Target, a winged helix-turn-helix transcriptional regulator from Actinomycetes: MTDLTPEPAAVPDLDLPTEAQVVVAVTTLALLADPTRLRVLWLLARGDREVSALSALTGASASATSQHLAKLRLAGLVSMRKDGRSHVYSARGAHVRALVDEALYYADHRVSGEPDHQ

Starting nanobody, numbered sequentially along its chain: QVQLVESGGALVQPGGSLRLSCAASGFDVSLYIMRWYRQAPGKEREWVAGMRSYDGGTSYEDSVKGRFTISRDDARNTVYLQMNSLKPEDTAVYYCNVFGLPSYWGQGTQVTVSS

Folding the sequences together gives this model.
Amino acid sequence: MTDLTPEPAAVPDLDLPTEAQVVVAVTTLALLADPTRLRVLWLLARGDREVSALSALTGASASATSQHLAKLRLAGLVSMRKDGRSHVYSARGAHVRALVDEALYYADHRVSGEPDHQ
Amino acid sequence: QVQLVESGGALVQPGGSLRLSCAASGFDVSLYIMRWYRQAPGKEREWVAGMRSYDGGTSYEDSVKGRFTISRDDARNTVYLQMNSLKPEDTAVYYCNVFGLPSYWGQGTQVTVSS
Repeated sequence: MTDLTPEPAAVPDLDLPTEAQVVVAVTTLALLADPTRLRVLWLLARGDREVSALSALTGASASATSQHLAKLRLAGLVSMRKDGRSHVYSARGAHVRALVDEALYYADHRVSGEPDHQ
Repeated sequence: QVQLVESGGALVQPGGSLRLSCAASGFDVSLYIMRWYRQAPGKEREWVAGMRSYDGGTSYEDSVKGRFTISRDDARNTVYLQMNSLKPEDTAVYYCNVFGLPSYWGQGTQVTVSS
């Protein structure tokens, strides 16, 4: 009897992300799951800003804005530098902008009812 | 003050080429998702092409893939749409758009493809 069974296609070994990667990713996404923090990150991805500017632009109080920034800074999503007496905040790198932009762009497709497009 | 000004629309013959420009002011095009839309007479505005800010990745509506190219010149704060192998069905007013909160639109530029 000739074995006519085709060799099974090689099933790719699916490498899972490491536990450390998953923990950081989940923590990062949880921080984006707040309307004010999402807006703060959107604004910081487009330019460095002080607490007062972020408070004015988002409509959150200065105290709430500072608390959000503290959470974002602890998680490494924003950094802070002193410029004279001012504390100036920055988004940490292009990955933060990418995450925020894709989340909002996806949401825009859902809200607008447009066909899914890239 | 955000402003988008499209230009470069013209009457061309089928198979021809055009380059549309979208000059932006009031924001940095390199930090936003930039898009082109078009609206033919009596039809709804439809998405044509888009460009991501963070890696410059581009995407296209199926009917224009391989014929249209979106690009940007950060020094001039300008977005382009290179349109090749134009067809009569590409006849439309073309609009530039910046995705944001709020989202802004240009005034449009007319492209007519006719023999």

All structures and binding effects described here are computed, and none has been measured.

## Step 1: Positions 30 and 57

Problem: Which way does binding move with S to M at position 30 and G to S at position 57?

Solution: Sharply upward, in the prediction, and this variant becomes the current lead. In CDR1, M30 only grazes target R97, as S30 did. In CDR2, neither G57 nor S57 makes lasting contact with the target. The contacts do not explain the gain, and neither mutation can take sole credit.

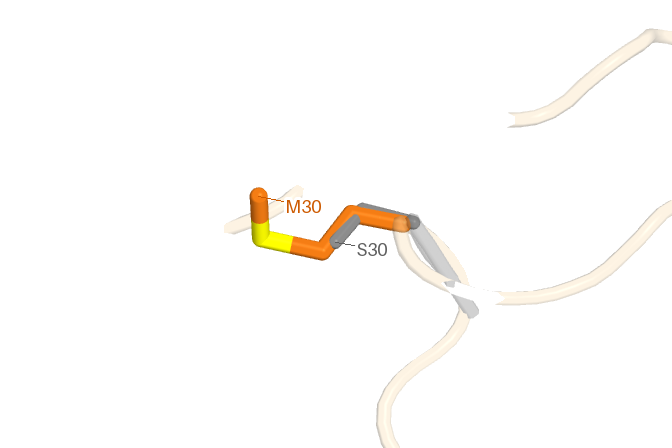
S to M at position 30, with no target residue near enough to draw; close-ups show old side chains in gray, new ones in orange and target residues in blue. Only one of the repeated predictions is pictured each time, with dashes for its possible hydrogen bonds; the text goes by what most predictions agree on, which may be fewer bonds.

## Step 2: Position 32

Problem: What does Y to T at position 32 do to the interaction?

Solution: It is predicted to loosen it greatly, so the current lead stays. Y32 in CDR1 rests against target W42 and R46, whereas the variant cannot be placed reliably on the target. An aromatic ring suits the flat faces of tryptophan and arginine, and threonine is probably too short to replace it.

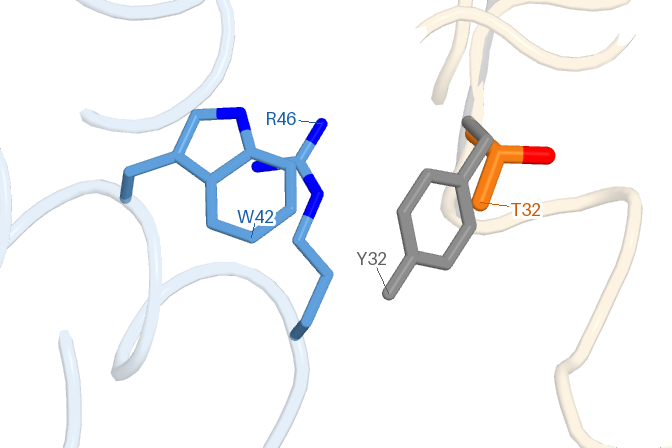
Y to T at position 32, overlaid on the earlier pose, with target W42 and R46.

## Step 3: Position 33

Problem: Does I to S at position 33 raise affinity?

Solution: No, predicted affinity falls steeply, and the mutation is dropped. I33 in CDR1 lies against the ring of target Y105. With serine, no dependable binding arrangement emerges, plausibly because a small polar side chain leaves that ring uncovered.

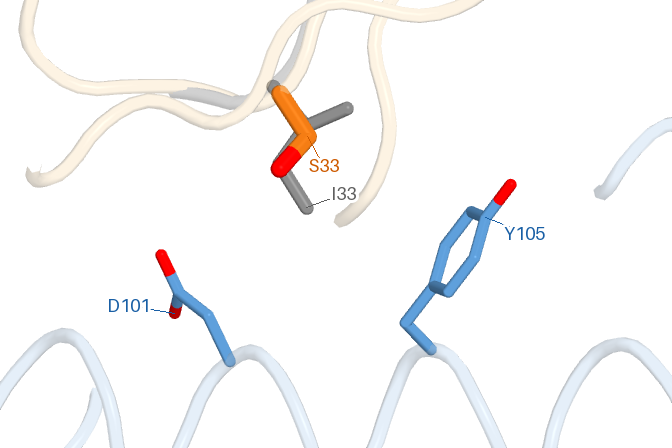
I to S at position 33, with target D101 and Y105.

## Step 4: Positions 32 and 53

Problem: Would Y to Q at position 32 with S to E at position 53 give me a better binder?

Solution: No, a much worse one is expected, and neither is kept. The current lead sets Y32 against target W42 and R46, while its S53 in CDR2 hydrogen-bonds to target R97 and D101. The variant's placement is uncertain. Glutamine lacks the ring and glutamate may repel D101, but their effects cannot be separated.

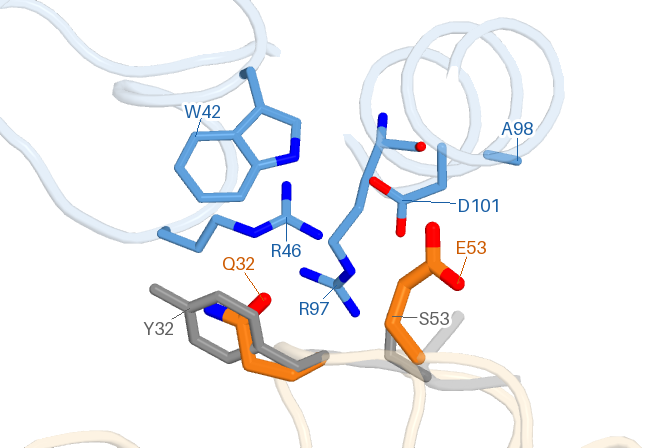
Y to Q at position 32 and S to E at position 53, overlaid on the earlier pose, with target W42, R46, R97 and D101.

## Step 5: Positions 31 and 54

Problem: Is L to Y at position 31 with Y to N at position 54 bad news for binding?

Solution: Yes, modelled binding suffers badly, and both are discarded. L31 in CDR1 leans on target R46 and hydrogen-bonds to it through the backbone. Y54 in CDR2 covers target A98, D101 and E102, hydrogen-bonding to E102. The variant has no convincing fit, which could reflect crowding at 31, lost surface at 54, or both.

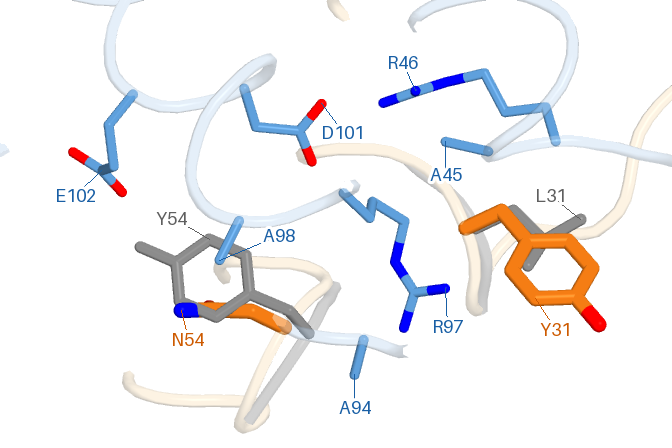
L to Y at position 31 and Y to N at position 54, with target R46, A98, D101 and E102.

## Step 6: Position 100

Problem: In which direction does G to W at position 100 shift binding?

Solution: Downward, by the computation, so glycine stays. This CDR3 position only brushes target W42, before and after, so the large ring adds little contact. The contacts leave the loss unexplained, though the loop may need glycine's flexibility.

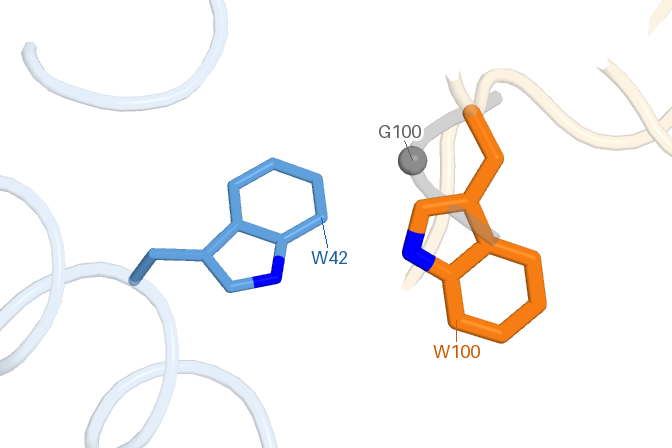
G to W at position 100, with target W42.

## Step 7: Positions 31 and 54

Problem: How do L to W at position 31 and Y to P at position 54 affect the interaction?

Solution: They loosen it severely in the model, and neither is carried forward. The current lead has L31 on target R46 and Y54 across target A98, D101 and E102, but the variant finds no trustworthy position. Tryptophan may be too bulky, while proline removes the aromatic ring and constrains the backbone. Either could be responsible.

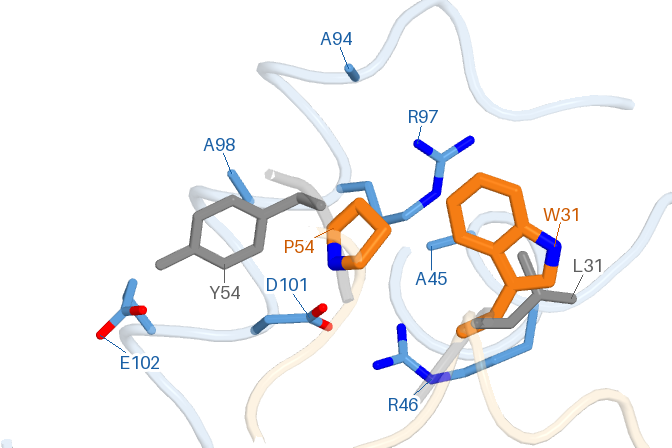
L to W at position 31 and Y to P at position 54, with target R46, A98, D101 and E102.

## Step 8: Positions 54 and 99

Problem: Is there an affinity gain from Y to F at position 54 with F to R at position 99?

Solution: No, computed affinity drops heavily, and the current lead stands. The variant cannot be docked with confidence. Phenylalanine keeps the ring of binder Y54 but lacks the hydroxyl that could bond to target E102. F99 in CDR3 nestles against target L104, Y105 and D108, a partly hydrophobic patch that may suit arginine poorly. Neither mutation is tested alone.

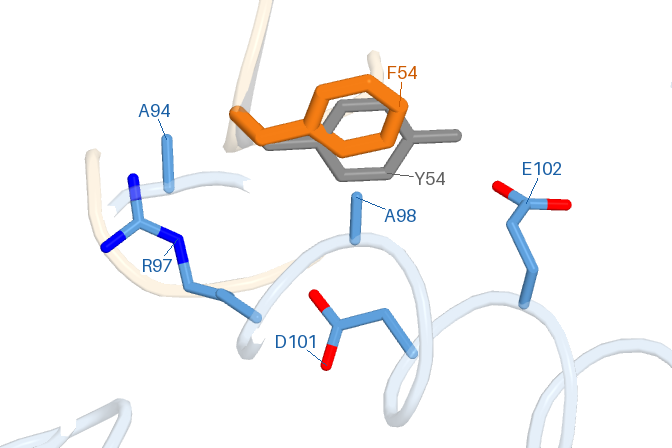
Y to F at position 54, overlaid on the earlier pose, with target A98, D101 and E102.

## Step 9: Position 35

Problem: Would ordering R to Q at position 35 get me a better binder?

Solution: No, the prediction is for a far weaker one, so arginine stays. R35 in CDR1 lies along target Y105 and forms a salt bridge with target D108. The variant has no reliable binding mode, probably because shorter, neutral glutamine cannot supply that charge pairing.

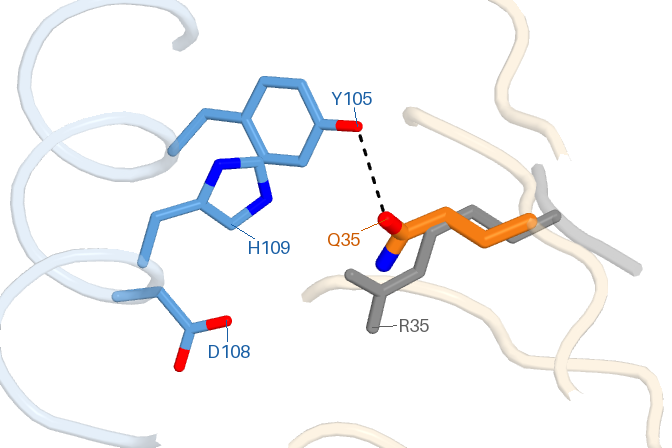
R to Q at position 35, with target Y105 and D108.

## Step 10: Position 33

Problem: Does I to V at position 33 hurt binding?

Solution: Yes, predicted binding suffers, though less than with serine, and isoleucine stays. V33 still meets target Y105, as I33 does. Valine is hydrophobic too but one carbon smaller, so it likely covers the ring less fully.

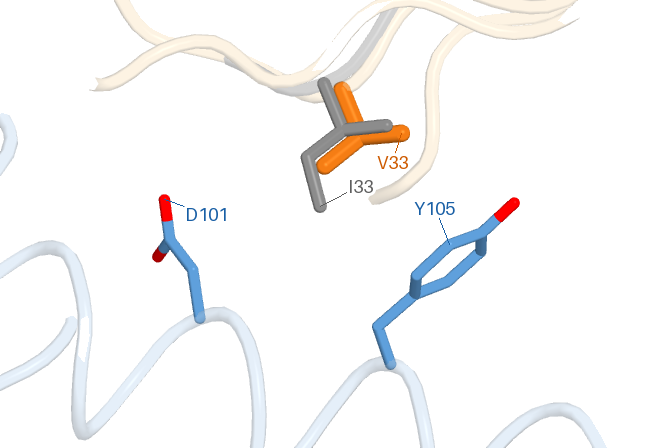
I to V at position 33, with target D101 and Y105.

## Step 11: Position 53

Problem: Where does S to T at position 53 take binding?

Solution: Far downward in the model, and the mutation is not kept. Binder S53 hydrogen-bonds to target R97 and D101. Threonine retains a hydroxyl, yet the variant's position on the target is unresolved. Its extra methyl group may crowd this spot or turn the hydroxyl away.

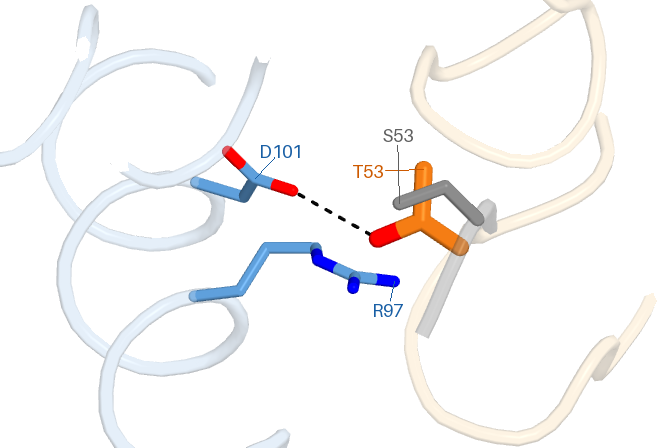
S to T at position 53, with target R97 and D101.

## Step 12: Positions 30 and 33

Problem: What happens to the interaction with M to S at position 30 and I to F at position 33?

Solution: It is predicted to loosen, so M30 and I33 remain. Position 30 still just skims target R97. F33 keeps the contact with target Y105 and reaches D101, but binder R52 stops resting against target E102, and binder S53 loses its hydrogen bond to R97. The larger ring may displace CDR2, although undoing M30 could also contribute.

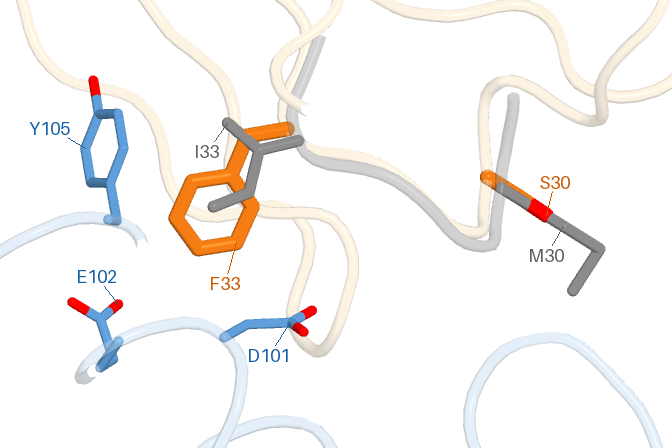
M to S at position 30 and I to F at position 33, with target D101, E102 and Y105.

## Step 13: Positions 32 and 54

Problem: Do Y to E at position 32 and Y to S at position 54 improve affinity?

Solution: No, they greatly reduce computed affinity, and both are dropped. The current lead puts one ring on target W42 and R46 and the other on target A98, D101 and E102. The variant has neither ring and no dependable placement. Lost packing is a likely cause, though each mutation's share is unknown.

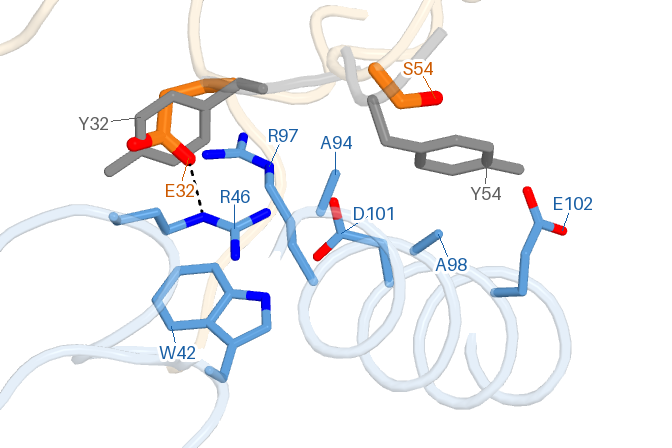
Y to E at position 32 and Y to S at position 54, with target W42, R46, A98 and E102.

## Step 14: Position 32

Problem: Would Y to W at position 32 make a better binder than I have now?

Solution: No, a worse one is expected, so tyrosine stays. W32 keeps the contacts with target W42 and R46. Elsewhere, binder Y54 gains contact with target A94, but binder R35 loses its salt bridge to target D108. An aromatic ring seems to preserve the local fit, while this larger one may shift the whole binder.

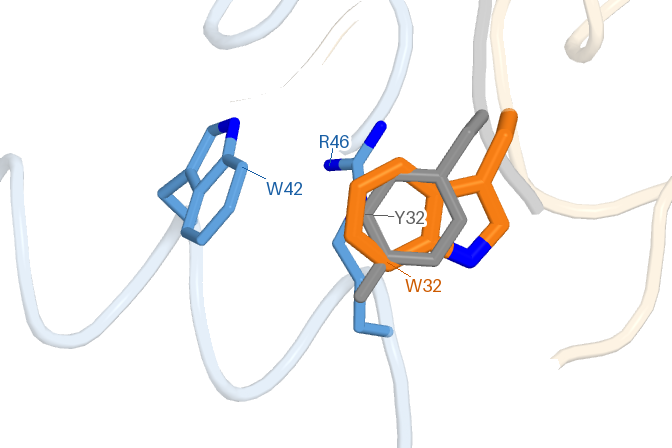
Y to W at position 32, with target W42 and R46.

## Step 15: Position 59

Problem: Is S to Q at position 59 bad news for binding?

Solution: No, predicted binding rises, and this variant becomes the current lead. S59 in CDR2 touches Q118 at the target's end and hydrogen-bonds to its backbone. Q59 keeps the packing but loses the bond. The longer side chain may fit better, though the contacts alone do not explain the gain.

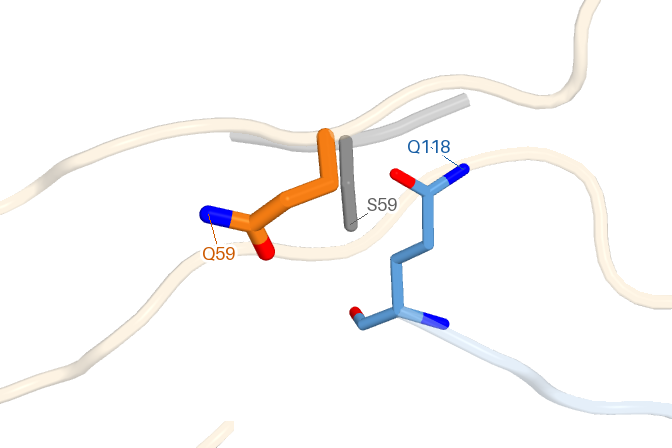
S to Q at position 59, with target Q118.

## Step 16: Position 54

Problem: Which way does Y to R at position 54 move binding?

Solution: Steeply downward, as computed, so Y54 remains. In the current lead, which now carries Q59, Y54 rests only on target A98. With arginine, no credible arrangement is found. Despite the acidic target residues nearby, a flexible cation seems a poor substitute for a ring against this small nonpolar side chain.

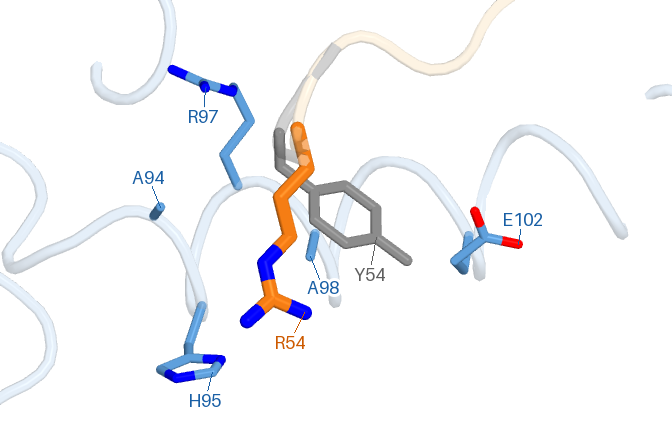
Y to R at position 54, with target A94, R97, A98 and E102.

## Step 17: Positions 32 and 35

Problem: What do Y to E at position 32 and R to L at position 35 do to the interaction?

Solution: They are predicted to loosen it greatly, and neither is kept. Binder Y32 lies on target W42 and R46, and binder R35 meets target Y105 and pairs with D108. The variant cannot be positioned reliably. It lacks both the ring and the positive charge, and the earlier single mutations suggest either loss could matter.

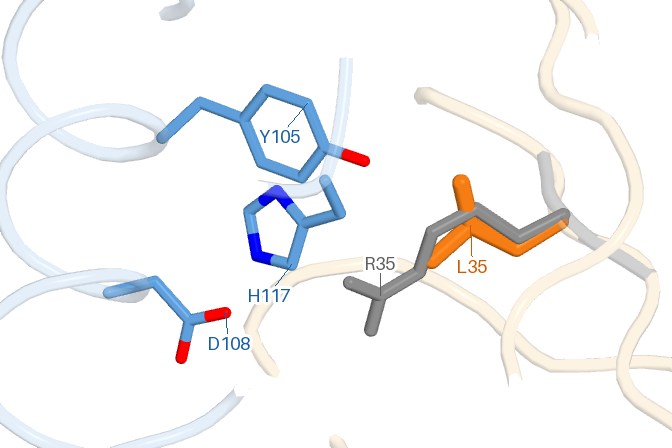
R to L at position 35, overlaid on the earlier pose, with target Y105, D108 and H117.

## The final design

The best design overall comes from step 15 and carries M30, S57 and Q59. It is predicted to bind far better than the starting nanobody, with moderate confidence in the modelled interface.

Final sequence: QVQLVESGGALVQPGGSLRLSCAASGFDVMLYIMRWYRQAPGKEREWVAGMRSYDGSTQYEDSVKGRFTISRDDARNTVYLQMNSLKPEDTAVYYCNVFGLPSYWGQGTQVTVSS

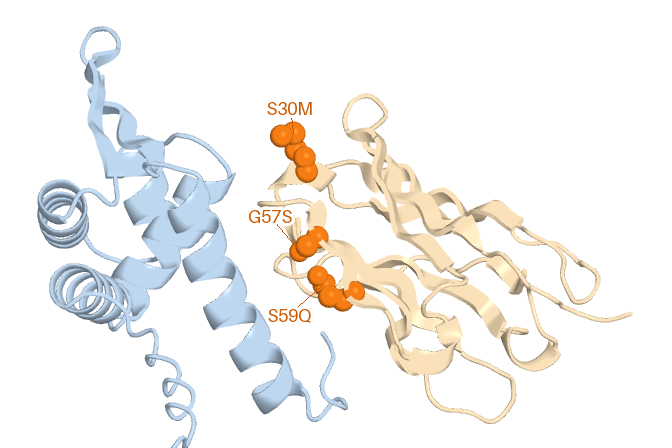
The final complex, with the target in pale blue, the binder in pale orange and side chains that differ from the start as orange spheres.

## What this target wants

The predictions favor a binder that surrounds target Y105 with I33, R35, R52 and F99, while R35 and R52 form salt bridges to target D108 and E102. Single mutations support a mid-sized hydrophobic side chain at 33, a long cation at 35, a small hydroxyl at 53 facing target R97, and tyrosine at both 32 and 54, against target W42 and R46 and against A98, respectively.

Binder L31 and F99 change only alongside other residues, so their individual importance is less certain. R52 goes untested, as do framework Y37 and W47, which meet target E114 and H117.

The predicted gains come from the margins: M30 with S57, and Q59. At the core, the predictions argue against removing the tyrosine rings, neutralizing R35, shrinking I33, or adding bulk at 32, 53 or 100. Even substitutions as conservative as isoleucine to valine or serine to threonine weaken modelled binding there.